# Side-chain substitutions in a minibinder against a cold-shock protein

The target was a cold-shock protein from Planctomycetota.

Target sequence: MTETGKINTLETVEGEVKWFDARKGFGFIVGPENQDIFVHFSVIDQESGFRTLKDGERVVYSATQGDKGWSATHAKALDRSSVGSTTD

Starting minibinder sequence: SNMTKAQVFALYSAVFDQIERMTGSRGTARRELLDFAVVYAERRGLDVPRMQRLAPEFLAEKARQQ

Structure prediction before any mutation:
């Protein structure tokens, strides 16, 4: 059976932030098969404050695959507790 | 491992095009690429001054091709 006409997309999928630079507003989510998914702050859905993500944070996201890789079209953090999140 | 200039430019081209597509703004893509070069180099343990210098070189080359 062939899936014809389908766009390469991920819709409402859970993943983990690989890293995100809150000051510069971009980073990557770990997608299926460890593929990096580029995420820009403009697609982050949050109720208040700066649109940002934290390293290692769980997210629900949607993404499309273009010629140059995957990028998120929507992302929302699942864990908004930031207490004790720095571990260098 | 070290990235060649060609590999760096391919990376920068991919990121630039994605930012331009996400934001609808070439100007934003140019500014954010400069920031991306530094952040990426730091996160990957690459030569930060070199990666930083290559970003405006990439942008100048891209502008000449248009």
């Amino acid at each position: 059976m062939t899936e014809t006409g389908k766009i390469n997309t991920l819709e409402t999928v859970e993943g983990e932030v690989k890293w995100f630079d809150a000051r510069k507003g971009f980073g990557f989510i770990v997608g299926p098969e460890n593929q990096d998914i580029f995420v820009h702050f403009s697609v982050i859905d949050q109720e208040s404050g700066f649109r940002t993500l934290k390293d290692g944070e769980r997210v629900v996201y949607s993404a499309t695959q273009g010629d140059k890789g995957w990028s998120a079209t929507h992302a929302k953090a699942l864990d908004r507790s930031s207490v004790g999140s720095t571990t260098d | 491992s070290n990235m060649t200039k060609a590999q760096v430019f391919a990376l920068y081209s991919a990121v630039f095009d994605q930012i331009e597509r996400m934001t609808g703004s070439r100007g934003t893509a140019r500014r954010e690429l400069l920031d991306f070069a530094v952040v990426y180099a730091e996160r990957r343990g690459l030569d930060v001054p070199r990666m930083q210098r290559l970003a405006p070189e990439f942008l100048a080359e891209k502008a000449r091709q248009q």

None of these binders was made or tested, and all structures and binding outcomes were computed rather than measured.

## 1. E32H+R43G

The starting binder, the first incumbent, was changed by E32H+R43G, and the predicted result was severely impaired binding. In the binder's second helix, E32 had hydrogen-bonded to target H40, while R43 had lain against target W19 and formed a salt bridge with D55. Glycine could supply neither arginine's reach nor its charge, and histidine replaced a carboxylate with a ring. The variant could not be placed reliably on the target, and either substitution may have been responsible.

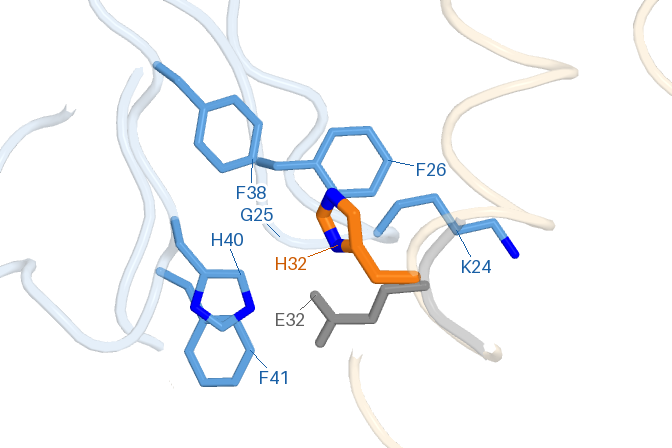
E32H overlaid on the incumbent's pose, with the old side chain gray, the new one orange, and target residues including F26, F38 and H40 blue. The close-ups each come from a single predicted structure, whose polar contacts are dashed; some don't hold up in repeat predictions, and the text doesn't count them.

## 2. Q18T+V39T

Our model estimated that Q18T+V39T diminished binding. Binder Q18, in the first helix, had rested on target F38, and binder V39, in the second, on target W19, D21 and F26. Threonine shortened the former and put a hydroxyl into the largely aromatic surroundings of the latter. No dependable bound structure emerged, and the two effects could not be separated.

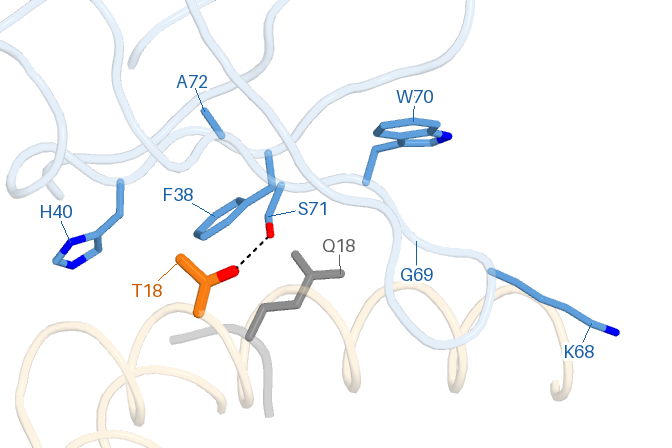
Q18T, with target residues including F38, H40 and S71.

## 3. R43K

With R43K, the complex was predicted to be looser than with the incumbent. Lysine kept the positive charge, yet the binder's placement became uncertain. Charge alone therefore seemed insufficient: arginine's longer side chain and flat guanidinium group were probably better suited to lying on target W19 while reaching D55 in a target loop.

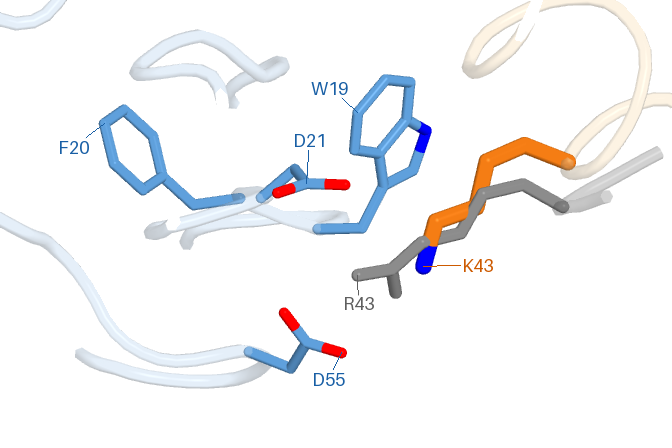
R43K beside target W19, F20, D21 and D55.

## 4. V39W

The V39W variant was expected to associate with the target far less readily than the incumbent. Valine had fitted against target W19, D21 and F26 on the strand surface. Tryptophan was probably too bulky for that space, however appealing an aromatic ring near other aromatics might look, although there was no trustworthy pose to confirm a clash.

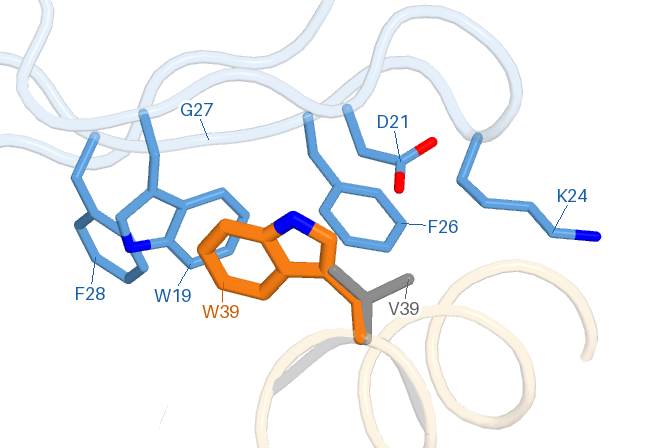
V39W overlaid on the incumbent's pose, near target W19, D21, F26 and F28.

## 5. M22L

The binder received M22L, and what followed was a large predicted enhancement of binding. In the first helix, methionine had only grazed S42 and V43 in a helical stretch of the target. Leucine settled against target H40 and V43, and elsewhere binder R43 gained a hydrogen bond to the backbone of target F20. Replacing methionine may have let the whole binder seat better, so the gain need not have come from leucine's own contacts. This variant became the incumbent.

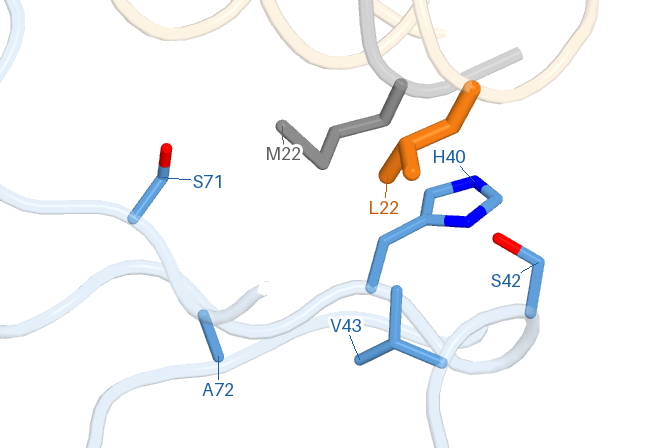
M22L, with target residues including H40, S42 and V43.

## 6. F36N

By our model's estimate, F36N sharply reduced binding. Binder F36 had projected from the second helix into a cluster of target phenylalanines, F26, F28 and F38. Small, polar asparagine was presumably unable to cover this nonpolar surface as a phenyl ring had, and the variant found no well-defined position on the target.

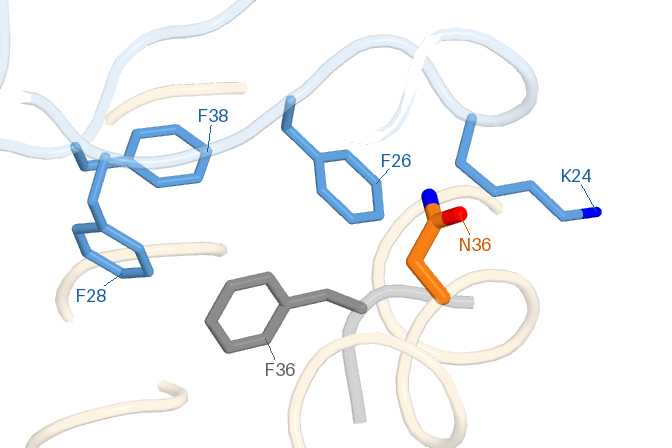
F36N overlaid on the incumbent's pose, with target K24, F26, F28 and F38.

## 7. L11E+Y40S

The complex bearing L11E+Y40S was computed to be much looser than the incumbent's. Binder L11 had made no persistent target contact, whereas binder Y40 had leaned on target F28. Serine removed that ring, and glutamate put a charge at a formerly nonpolar site in the first helix. Lost packing and a disturbed binder fold were both plausible, but the bound arrangement was too uncertain to interpret.

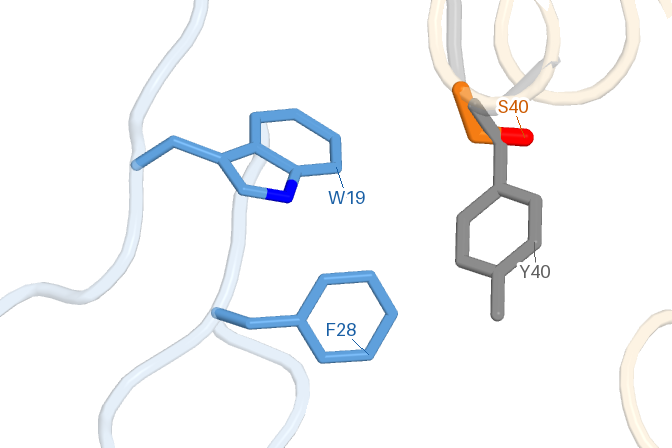
Y40S overlaid on the incumbent's pose, beside target W19 and F28.

## 8. A14T+G27E

The A14T+G27E variant was predicted to bind more readily than the incumbent. Binder A14 had simply touched target K68, whereas threonine hydrogen-bonded to the backbone of target K68 and G69 and packed against G69. Elsewhere, binder L11 met target F28, binder Y40 met target W19, and binder Q18 bonded to the backbone of target A72.

Binder position 27 had no lasting target contact before or after. The contacts thus pointed to a polar group at position 14 as the likelier cause, though an indirect effect of G27E could not be excluded. Both substitutions were carried forward with M22L.

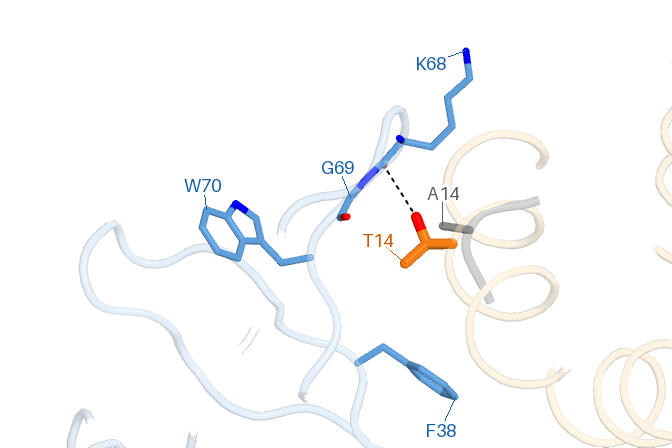
A14T with target F38, K68, G69 and W70.

## 9. V15L+Y40I

The incumbent was altered by V15L+Y40I, and modelled binding suffered badly. Binder L15 still met target F38, as valine had, but I40 contacted target F26 in place of tyrosine's partners, W19 and F28. Binder F36 picked up target K24. Along the first helix, however, A10 left target K68, L11 left target F28, and T14 lost its bond to the target G69 backbone. The pair stayed hydrophobic, so altered shape had probably shifted how the helices sat.

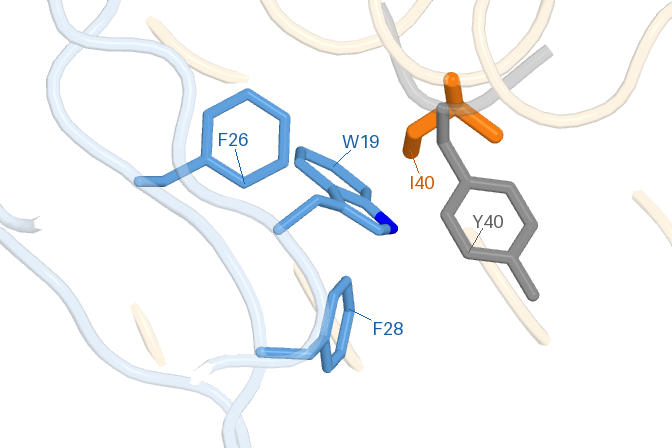
Y40I with target W19, F26 and F28.

## 10. L22Q

Our model indicated that L22Q left binding about the same. Glutamine kept the contact with target V43 but gave up the one with H40. Neither that H40 contact nor a fully nonpolar side chain appeared essential here, and the contacts did not explain why methionine had fared so much worse. The incumbent kept L22.

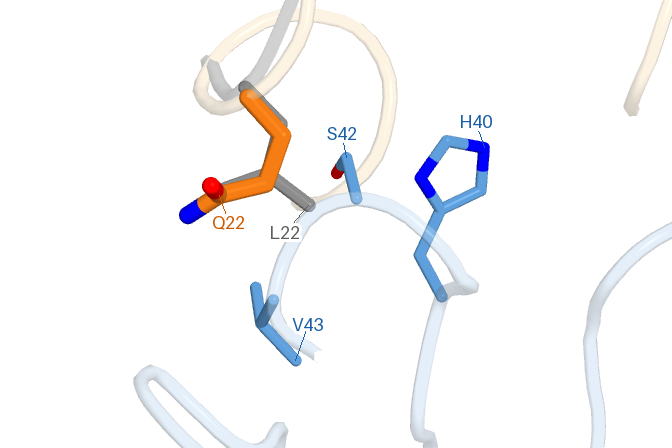
L22Q beside target H40, S42 and V43.

## 11. D35Q

With D35Q, the complex was expected to be about as tight as the incumbent's. Binder D35 had packed against K24, in a target loop, and formed a salt bridge with it, while glutamine only brushed target K24 and F26. The bridge seemed to contribute little, perhaps because pairing charges at a surface barely repays the cost of displacing their water. D35 was retained.

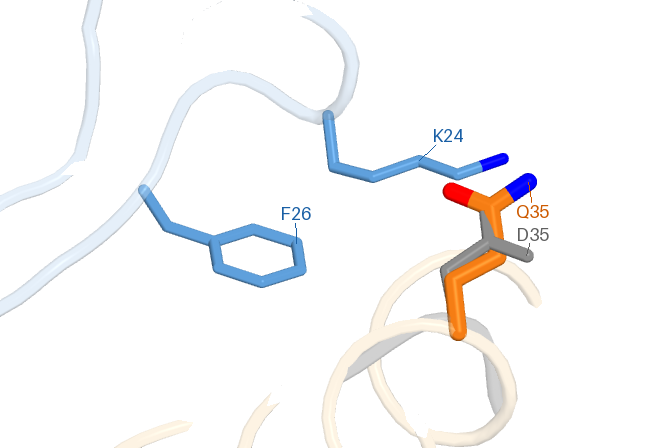
D35Q beside target K24 and F26.

## 12. Q18L+I19L

The Q18L+I19L variant was computed to engage the target much less readily than the incumbent. Binder L18 still lay against target F38 and S71, but could not reproduce glutamine's hydrogen bonds to S71 and the A72 backbone. Binder L19 kept target F38 and lost H40.

Binder T14 gained packing with target K68 but lost its bond to G69, and binder A10 and L11 parted from target K68 and F28, respectively. Missing polar bonds, altered branching at position 19, or both may have unsettled the first helix.

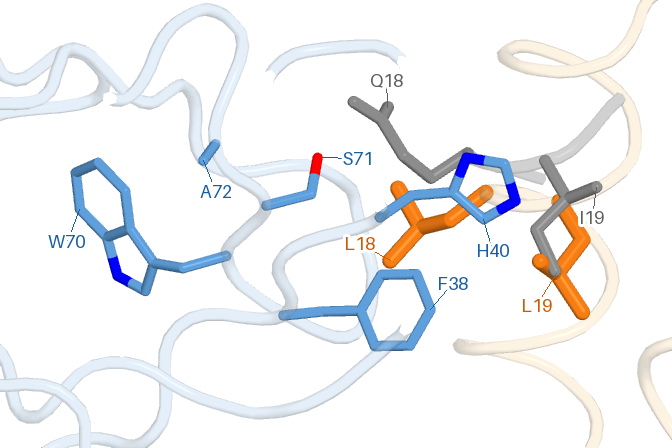
Q18L+I19L, with target residues including F38, H40, S71 and A72.

## 13. R43L

The binder was given R43L, and a steep fall in predicted binding followed. Arginine had combined packing on target W19, a hydrogen bond to the F20 backbone and a salt bridge with D55. Leucine offered only a shorter, nonpolar surface, and no convincing pose was obtained. Together with R43K, this suggested that the site needed reach, charge and hydrogen bonding in one side chain.

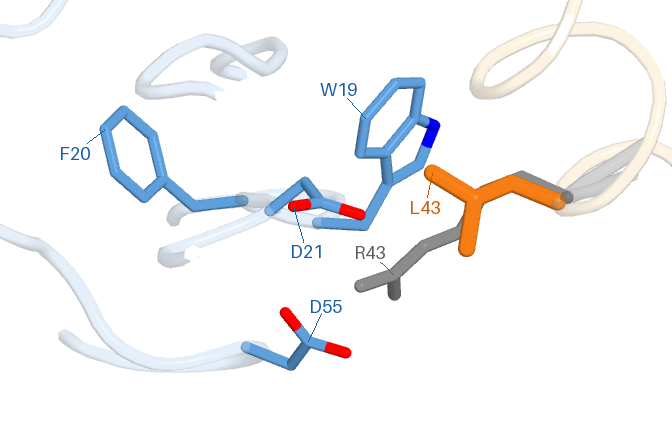
R43L overlaid on the incumbent's pose, with target W19, F20, D21 and D55.

## 14. A10Q+E32Y

Our model estimated that A10Q+E32Y greatly weakened binding. Binder Q10 preserved alanine's contact with target K68 and added a hydrogen bond to its backbone. Binder Y32 rested against target H40, but without the hydrogen bond that glutamate had made. Losing the carboxylate was a plausible cause, though neither substitution was tried alone. A new hydrogen bond in one place was no guarantee of a better interface overall.

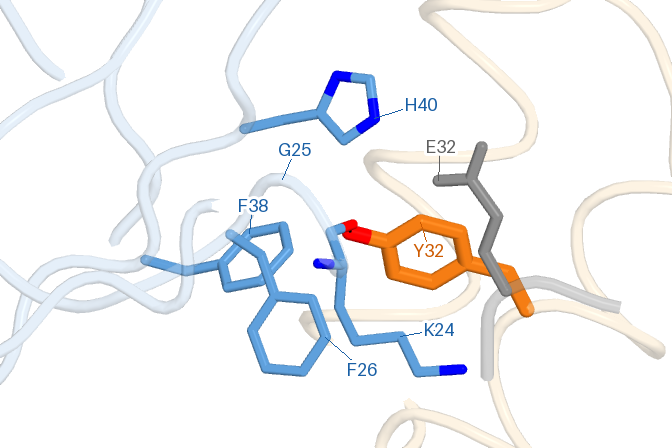
E32Y, with target residues including F26, F38 and H40.

## 15. V15I+R43P

The complex with V15I+R43P was modelled as far looser than the incumbent's. Isoleucine enlarged a binder side chain that had sat on target F38. Proline removed the side chain that had engaged target W19, F20 and D55 and, lacking a backbone amide hydrogen, may also have distorted the second helix. Earlier variants made R43P the stronger suspect, but the pose was unresolved and the share of V15I unknown.

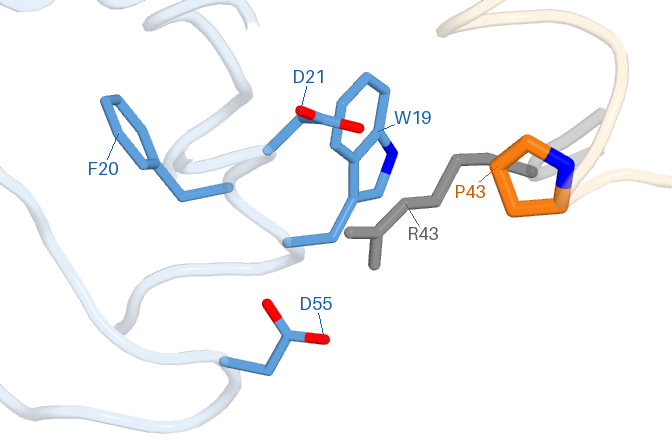
R43P overlaid on the incumbent's pose, near target W19, F20, D21 and D55.

## 16. T14N+Q18T

The T14N+Q18T variant was expected to associate more readily than the incumbent. Binder N14 packed against target K68 and G69, exchanging threonine's backbone bonds there for hydrogen bonds to the W70 backbone and to S71. Binder T18 kept the packing on target F38 and S71 and the bond to S71, but no longer bonded to A72. Binder A10, L11 and Y40 lost touch with target K68, F28 and W19, respectively.

Well-placed polar groups along this target strand apparently outweighed those losses, and the variant became the incumbent. The result also cast suspicion on V39T in the earlier Q18T+V39T variant, although the backgrounds differed.

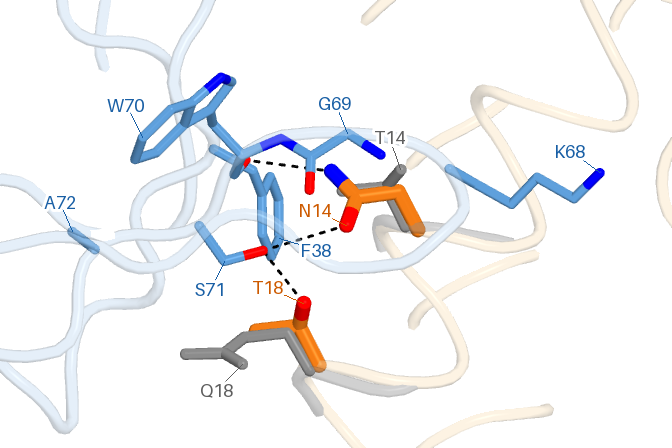
T14N+Q18T, with target residues including F38, K68, G69, W70 and S71.

## 17. E32I+R43P

The new incumbent was changed by E32I+R43P, with a heavy loss of binding predicted. Isoleucine could not replace the hydrogen bond from binder E32 to target H40, and proline again removed arginine's links to target W19, F20 and D55. As with E32H+R43G, altering both polar positions of the second helix left no credible bound structure. Neither substitution was kept.

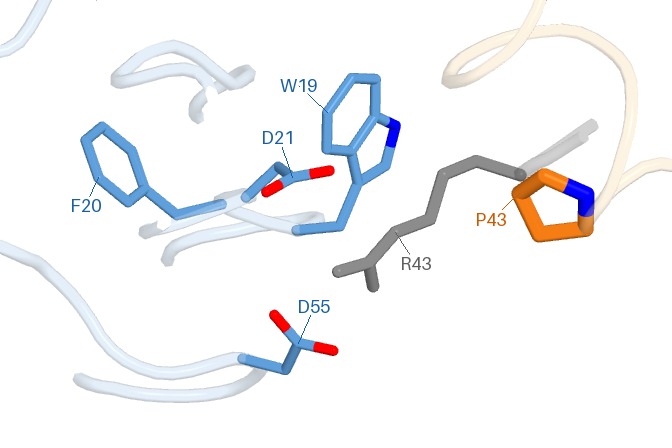
R43P with target W19, F20, D21 and D55.

## The best design and what the target favored

The best design was variant 16, which differed from the start by A14N+Q18T+M22L+G27E. It was predicted to bind far better than the starting binder, with a confidently modelled interface.

Final sequence: SNMTKAQVFALYSNVFDTIERLTGSRETARRELLDFAVVYAERRGLDVPRMQRLAPEFLAEKARQQ

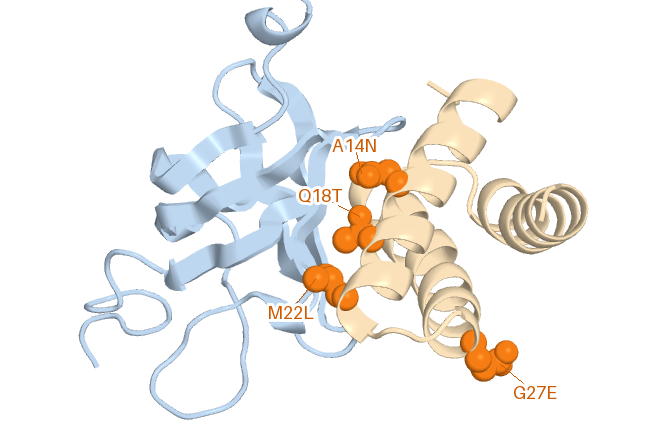
The whole final complex, with the target pale blue, the binder pale orange, and side chains that differ from the start as orange spheres.

The predictions favored a binder that covered the target's aromatic strand surface with closely fitted nonpolar side chains. In the second helix, that meant aromatic F36 against target F26, F28 and F38, compact V39 against target W19 and F26, and probably aromatic Y40 against target F28. In the first, V15 and I19 lay on target F38, though they were varied only alongside other positions. At binder position 22, beside target V43, leucine was favored over methionine, and glutamine served about as well as leucine.

Around this core, the clearest preference was for arginine at binder position 43, spanning target W19, F20 and D55. The predictions also favored small polar side chains, asparagine and threonine, at binder positions 14 and 18 near target W70 and S71, and probably glutamate at 32 for target H40. The salt bridge from binder D35 appeared dispensable.

The predictions argued against great bulk at binder position 39, a small polar residue at 36, and every replacement tried for R43, even lysine. They also urged caution with seemingly mild pairs, such as V15L+Y40I and Q18L+I19L, that offered hydrophobic surface but changed its shape or removed hydrogen bonds.